Mutating an antibody Fv against a small CPxCG-related zinc finger protein

Target, the small CPxCG-related zinc finger protein (possibly one domain of it; its residues carry no prefix): MSDHEELTTCEGCSKPIHNGDRYHRGGDVDLCEECAPDYLDLLVTPNSFTDADGGPLTAETAQAIFDEHIAAGGSAEDKMVSKP

Starting Fv (heavy chain H: and light chain L:, each numbered sequentially): VH: EVQLVESGGGLVQPGGSLRLSCAASGFSVNDYAIHWVRQAPGKGLEWVASIYPDISRTYYADSVKGRFTISADTSKNTAYLQMNSLRAEDTAVYYCARALGDADDYDGLDYWGQGTLVTVSS VL: DIQMTQSPSSLSASVGDRVTITCRASQSILNLLAWYQQKPGKAPKLLIYSASTLHSGVPSRFSGSRSGTDFTLTISSLQPEDFATYYCQQSGFGRYTFGQGTKVEIK

A model of the two together, with the target as the first chain:
């Protein structure tokens, strides 16, 4: 799959998201890195994020994800994005 | 017994500044998100800003970002909205409100103050 | 920004009528939607949160539902005290947006 191939569209700004781009996937919403939530947003609104079953995250799970990110050397202000 | 009381509204000229206060009783402002919501005369509700004091996180509507600052003083159990560079379109009744729960389980605003009127006019 | 399109803007109804108000979100907001009632000169009052959960002290004639990005507030049998303006509100990702409101008037 070519890195120039469009995968989806950002629901925040309508900008295309291409194969190989880092972006946020969750809650039936795709967001580009600019529009994506950060790890502080995760702590503030866990129920804006979904678990593997498609249900909202609990505060406990959100804190665990946050703590793991910090322990791995990340910053609270990092965007919650990944490559497909 | 939960109560929120806004104060600090008044008449101000365009470009001026005003600080609103939201005095809370029956709960600690550090334990709940506090929001400011405004309503222009004859218009609907517009969210303005929120603060989550325990993690020092704030959010602003695009219409006020860079001009308004929300803050909280836990020793006085009071939240504030500092409004700078005021415009005619900022004329509204300003409410403070508390989010449900203790920060992260519910997203409704369950307690509201009575509102304070801000009029921005030459 | 997430837009909330609320309809209708106003309606006229009689005591005892079933009233339905809808909000549509411009993107998925899961169940993160609240409904408020506001009477003239008063602060809004929370009715429903999390799309369908009835807030404490709110009469059971009020109910909320979700289908995808469409949300509905229903009043099963309108009472005299229910003549008011109703707002929906989303709260995804720490940003809040209200619908424009629905005024429910006496016929």
């Amino acid at each position: 799959m070519s890195d120039h191939e469009e995968l989806t569209t950002c629901e925040g700004c309508s900008k295309p998201i291409h194969n190989g781009d880092r972006y946020h996937r969750g809650g039936d919403v795709d967001l580009c890195e600019e529009c994506a939530p950060d790890y502080l947003d995760l702590l503030v609104t866990p129920n804006s994020f979904t678990d593997a079953d498609g249900g909202p995250l609990t505060a406990e799970t959100a804190q665990a994800i946050f703590d793991e990110h910090i322990a791995a050397g990340g910053s609270a202000e990092d965007k919650m994005v990944s490559k497909p | 017994e939960v109560q929120l009381v806004e104060s600090g509204g008044g008449l101000v000229q365009p470009g001026g500044s005003l600080r609103l206060s939201c005095a809370a009783s029956g709960f600690s402002v550090n334990d709940y998100a506090i929001h400011w919501v405004r309503q222009a005369p004859g218009k609907g509700l517009e969210w303005v800003a929120s603060i989550y004091p325990d993690i020092s996180r704030t959010y602003y509507a695009d219409s006020v970002k860079g001009r308004f600052t929300i803050s909280a003083d836990t020793s006085k159990n009071t939240a504030y909205l500092q409004m700078n560079s005021l415009r005619a379109e900022d004329t509204a009744v300003y409410y403070c409100a508390r989010a449900l729960g203790d920060a992260d389980d519910y997203d409704g605003l369950d307690y509201w103050g009575q509102g304070t009127l801000v009029t921005v006019s030459s | 920004d997430i837009q909330m399109t609320q309809s209708p803007s106003s309606l006229s109804a009689s005591v005892g009528d079933r009233v339905t108000i809808t909000c549509r979100a411009s993107q998925s907001i899961l169940n993160l939607l609240a409904w408020y009632q506001q009477k003239p000169g008063k602060a809004p009052k929370l009715l429903i949160y999390s799309a369908s959960t009835l807030h404490s002290g709110v009469p059971s004639r009020f109910s909320g539902s979700r289908s995808g990005t469409d949300f509905t507030l229903t009043i099963s049998s309108l009472q005299p005290e229910d003549f008011a303006t109703y707002y929906c509100q989303q709260s995804g990702f720490g940003r809040y947006t209200f619908g424009q409101g629905t005024k429910v008037e006496i016929k």

All structures and binding effects here are computed predictions, so please don't take them for experimental findings.

The first variant, L:L30R in CDR-L1, is predicted to bind about as well as the starting design, which stays the reference. L:Leu30 packs against the target's Gly27, Ser48 and Thr50. Arginine keeps the last two and hydrogen bonds to the Gly54 backbone, but the Gly27 packing goes, as does the L:Ser28 hydrogen bond to that residue. The gains and losses seem to cancel.

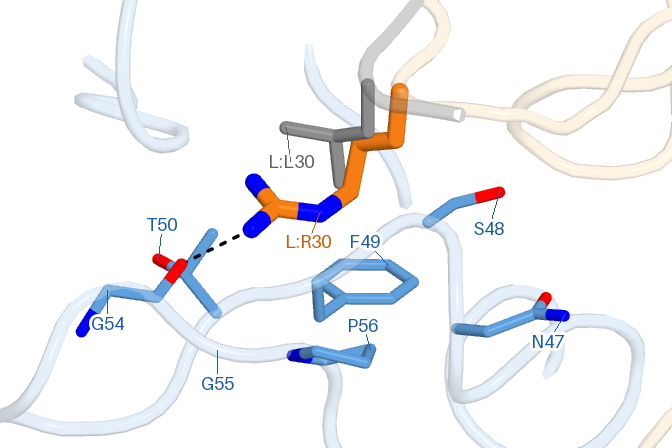
L:L30R near the target's Ser48, Thr50 and Gly54, with the old side chain gray, the new one orange and target residues blue. These views use one predicted model apiece and draw its polar contacts as dashes; some don't hold up in repeat predictions, and the text doesn't count them.

With L:L30G/L:F93H, predicted affinity declines sharply. L:Phe93 in CDR-L3 normally rests against Pro37, Ser48 and Phe49, and its backbone hydrogen bonds to Ser48. Histidine is more polar, and glycine removes the L:Leu30 side chain altogether. Lost nonpolar packing is a plausible cause, but the variant has no reliable pose and I can't separate the two mutations.

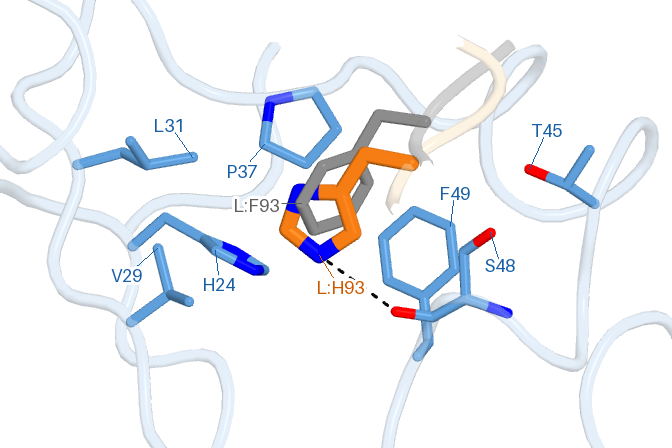
L:F93H with the target's Pro37, Ser48 and Phe49.

For H:I55F/H:R57D/L:F93L, the computed verdict is a large loss. In the reference, CDR-H2 places H:Ile55 on Val44, while H:Arg57 forms salt bridges with Asp38 and Asp41. Aspartate there would face two like charges, which makes it an obvious suspect. Still, both nonpolar side chains change shape too, and no dependable pose emerges to settle it.

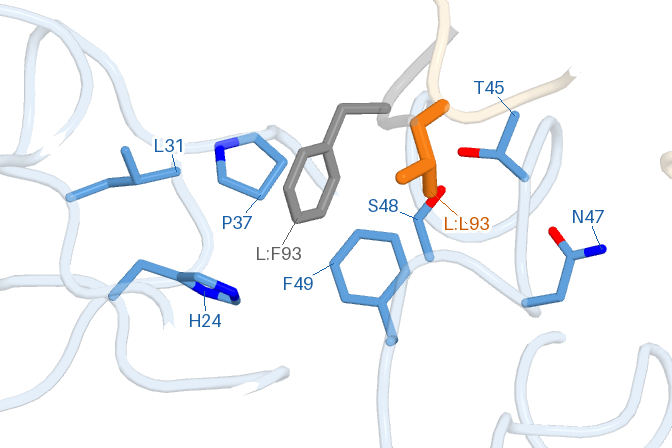
L:F93L laid onto the earlier design's pose, near the target's Pro37, Ser48 and Phe49.

From what the model says, H:Y52I likely diminishes binding a great deal. H:Tyr52 in CDR-H2 packs against Val44 on a target helix. Isoleucine is hydrophobic too, yet the complex can no longer be placed with confidence, so the flat shape of the ring may be what counts.

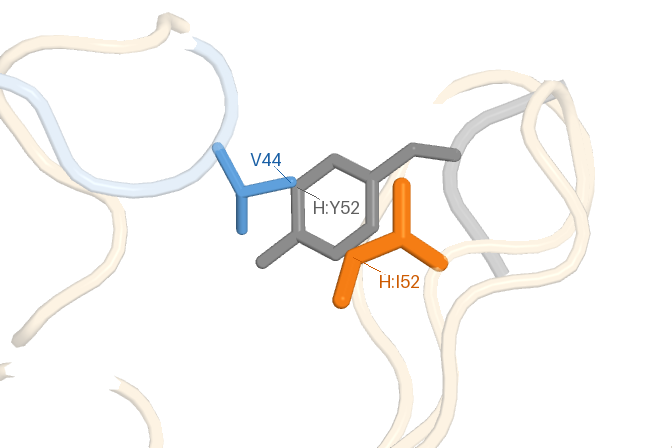
H:Y52I beside the target's Val44.

Upon L:S28T, the complex is predicted to form less readily. L:Ser28 in CDR-L1 hydrogen bonds to the Gly27 backbone and touches Asp28. Threonine keeps the hydroxyl but branches next to the backbone, which might disturb the loop. The pose is uncertain, so that is a guess.

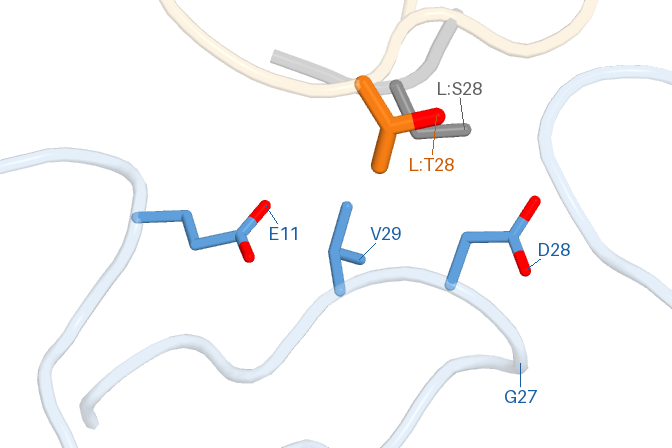
L:S28T near the target's Glu11, Gly27 and Asp28.

The predicted outcome for L:S91T, compared with the reference, is a heavy loss. L:Ser91 in CDR-L3 only grazes Thr45 and Ser48, and the variant has no trustworthy pose. Those faint contacts don't explain such a large effect from one methyl group.

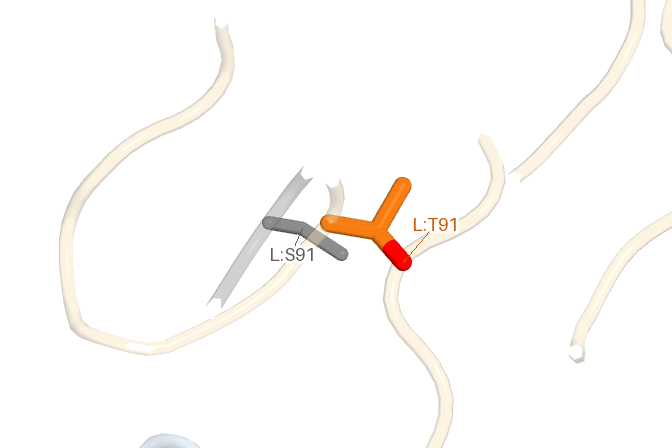
L:S91T, with no target residue close enough to be drawn.

The L:G94S interface is likely far worse than that of the reference. L:Gly94 follows L:Phe93 and just brushes Thr45, while the serine variant finds no convincing pose. Glycine allows backbone angles that other residues resist, and CDR-L3 may need that freedom to position the phenylalanine.

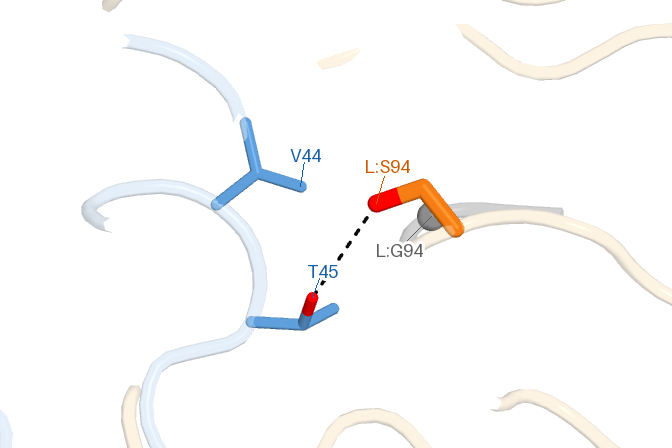
L:G94S near the target's Val44 and Thr45.

L:S91Q brings a steep decline in predicted affinity. As with threonine, the pose becomes unreliable although the original serine hardly meets the target. Perhaps the position matters for the shape of CDR-L3 itself.

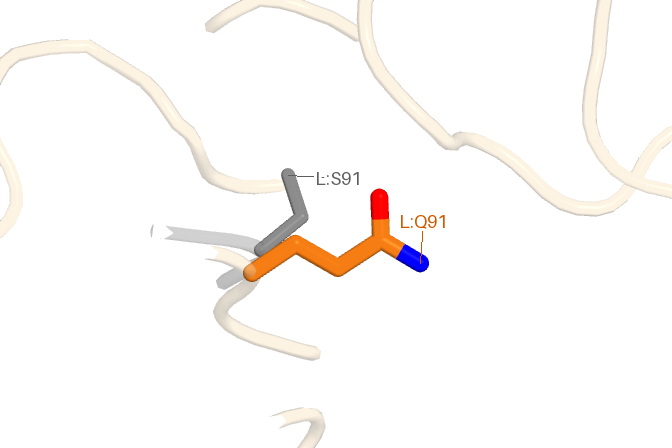
L:S91Q, with no target residue within drawing range.

For H:D104K/H:D107Y/L:S91Q, the model's verdict is a large loss, with no well-defined pose. In the reference's CDR-H3, H:Asp104 packs against Ala59 and H:Asp107 skims Asn47. Since L:S91Q is so costly alone, we learn little about reversing the first charge or replacing the second with a ring.

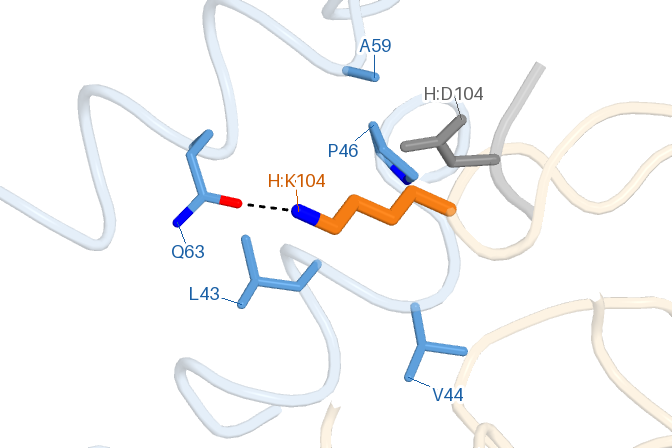
H:D104K near the target's Pro46, Ala59 and Gln63.

According to the model, H:D107N/L:G92L likely enhances binding greatly, and it becomes the reference. L:Gly92 in CDR-L3 hardly reaches Ser48, whereas leucine packs against it. H:Asn107 has no stable target contact in this structure, but it removes a negative charge near an acidic target. Either could help, and neither is tested alone. The gain comes even though L:Ser28 loses its hydrogen bond to Gly27 and L:Leu30 leaves Gly27 and Thr50.

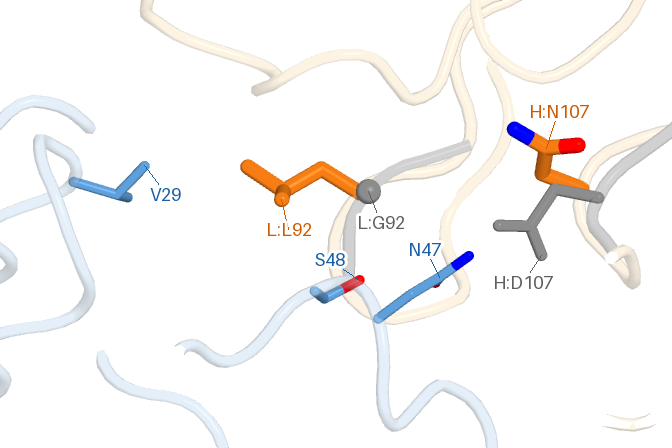
L:G92L and H:D107N with the target's Val29, Asn47 and Ser48.

Upon H:Y52H/H:P53T/L:S28R, the complex is expected to form more readily, and all three mutations are carried forward. H:His52 keeps a flat ring on Val44, consistent with the shape argument above. H:Thr53, like the proline, has no lasting target contact, though nearby H:Ile55 picks up Leu43. L:Arg28 retains the Asp28 packing and the backbone hydrogen bond to Glu11 that serine makes in the reference, and adds packing on Glu11. A positive side chain should suit those two acids, but the credit belongs to the set.

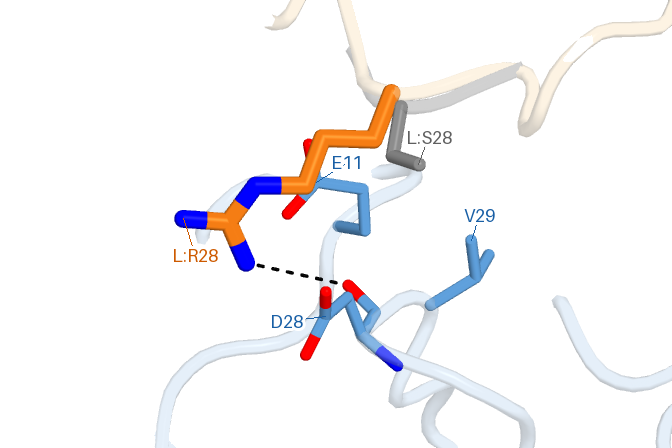
L:S28R with the target's Glu11, Asp28 and Val29.

The computed outcome for H:Y106P is a gain over the reference, so it is kept. The tyrosine only grazes Asn47, and proline lies lightly along Val44, Thr45, Pro46 and Asn47. The firmer changes are next door: H:Asp104 gains packing on Thr58 and a hydrogen bond to the Ala59 backbone, and H:Asp105 hydrogen bonds to Asn47. My inference is that proline holds CDR-H3 in a shape that presents both aspartates.

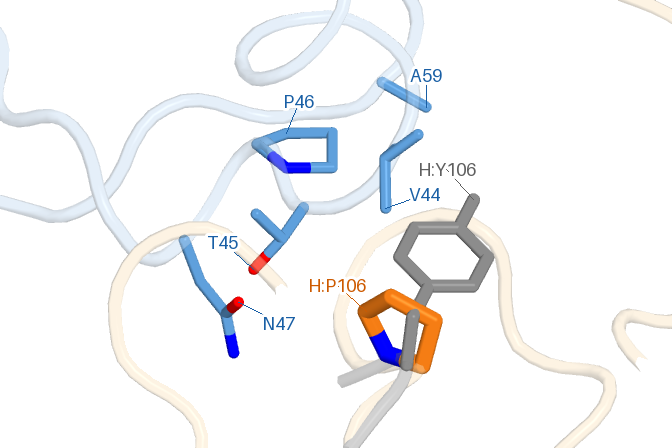
H:Y106P along the target's Val44, Thr45, Pro46 and Asn47.

With L:L30F/L:L92Y, the modelled interface is much worse than that of the reference. L:Leu30 now packs against Val29 and Ser48, but phenylalanine only brushes Asn47, Ser48, Thr50 and Gly54. L:Tyr92 keeps the Ser48 contact, while L:Gln27 and L:Arg28 both lose hold of Glu11. Two rings may be too bulky here and shift CDR-L1.

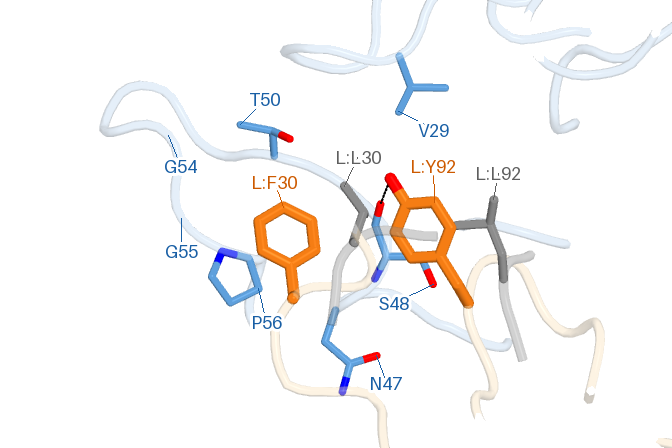
L:L30F and L:L92Y near the target's Val29, Ser48, Thr50 and Gly54.

H:D105S/L:R28H shows no real departure in predicted affinity, so the reference stays. Serine gives up the H:Asp105 hydrogen bond to Asn47. L:His28 keeps the arginine's contacts and adds hydrogen bonds to Glu11 and the Asp28 backbone. Elsewhere, L:Phe93 gains Val29, but framework L:Arg66 loses its salt bridge to Asp28. It looks like an even trade.

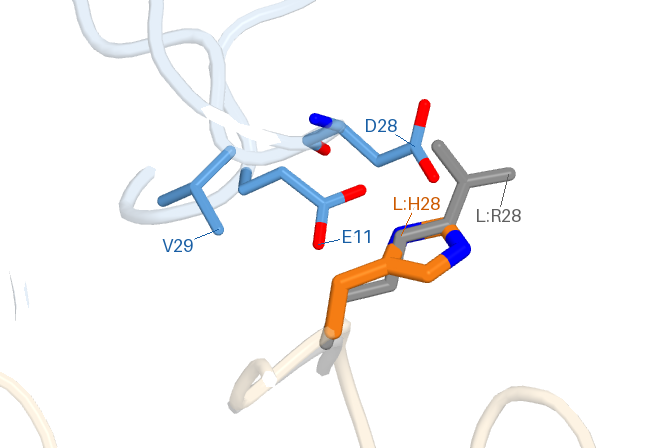
L:R28H beside the target's Glu11, Asp28 and Val29.

For H:D105Y/L:S91Y, the predicted verdict is a loss. H:Tyr105 merely skims Asn47 where aspartate hydrogen bonds to it, and H:Asn107 loses a hydrogen bond to Thr45 that it makes in the current reference. New H:Pro106 packing on Thr45 apparently doesn't compensate. L:Tyr91 touches Thr45 and Ser48 as faintly as serine does. A pose survives with this large ring, albeit in a different background, so size alone is a poor explanation for the earlier results at that position.

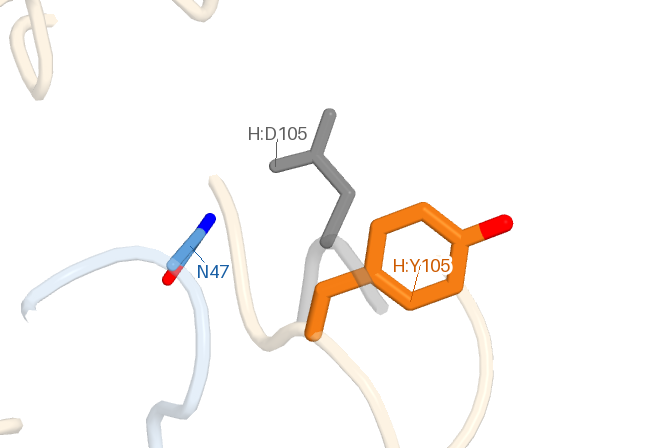
H:D105Y beside the target's Asn47.

From the model, L:L32N/L:F93M likely weakens binding and is not kept. L:Leu32 in CDR-L1 packs against Asn47 and Ser48, and asparagine hydrogen bonds to the Asn47 backbone and to Ser48. Methionine keeps the phenylalanine's contacts with Leu31, Pro37 and Phe49 and its backbone hydrogen bond, but loses the Ser48 packing. H:Pro106 gains Pro46, while L:Arg28 stops packing on Glu11 and L:Leu30 on Val29. New hydrogen bonds must displace water, and may not repay the lost packing.

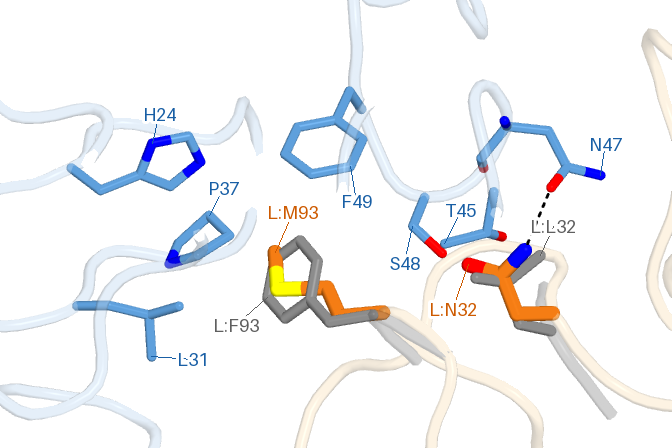
L:F93M and L:L32N with the target's Leu31, Pro37, Asn47, Ser48 and Phe49.

The best design overall carries H:Y52H/H:P53T/H:Y106P/H:D107N/L:S28R/L:G92L. It is predicted to bind far better than the start, with a confidently modelled interface.

Its sequence: VH: EVQLVESGGGLVQPGGSLRLSCAASGFSVNDYAIHWVRQAPGKGLEWVASIHTDISRTYYADSVKGRFTISADTSKNTAYLQMNSLRAEDTAVYYCARALGDADDPNGLDYWGQGTLVTVSS VL: DIQMTQSPSSLSASVGDRVTITCRASQRILNLLAWYQQKPGKAPKLLIYSASTLHSGVPSRFSGSRSGTDFTLTISSLQPEDFATYYCQQSLFGRYTFGQGTKVEIK

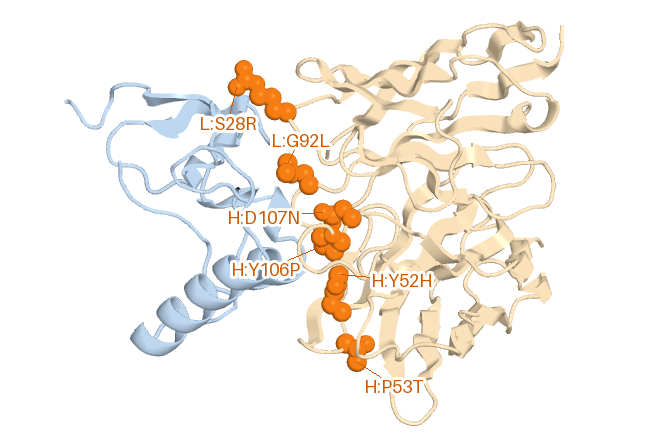
The whole final complex, with the target pale blue, the binder pale orange and side chains that differ from the start as orange spheres.

So what does this target want? The predictions favor nonpolar packing around Ser48, with L:Phe93 reaching Leu31, Pro37 and Phe49, and leucines at L:30, L:32 and L:92, although arginine is tolerated at L:30 in the starting design. On the helix carrying Leu43 and Val44, they favor a flat ring at H:52, with H:Ile55 and H:Tyr59 alongside. The acidic patches are met by positive or hydrogen-bonding side chains: H:Arg57 at Asp38 and Asp41, H:Tyr59 at Asp41, L:Arg66 at Asp28, and arginine or perhaps histidine at L:28 by Glu11. In CDR-H3, they favor H:Pro106 among short polar residues, with H:Asp104, H:Asp105 and H:Asn107 hydrogen bonding to Ala59, Asn47 and Thr45.

The clearest things to avoid, on these predictions, are isoleucine at H:52, threonine at L:28, threonine or glutamine at L:91, and serine at L:94. Replacing L:Phe93, putting an acid at H:57, placing rings at both L:30 and L:92, and making L:32 polar also look unfavorable, though that evidence comes only from combined mutations.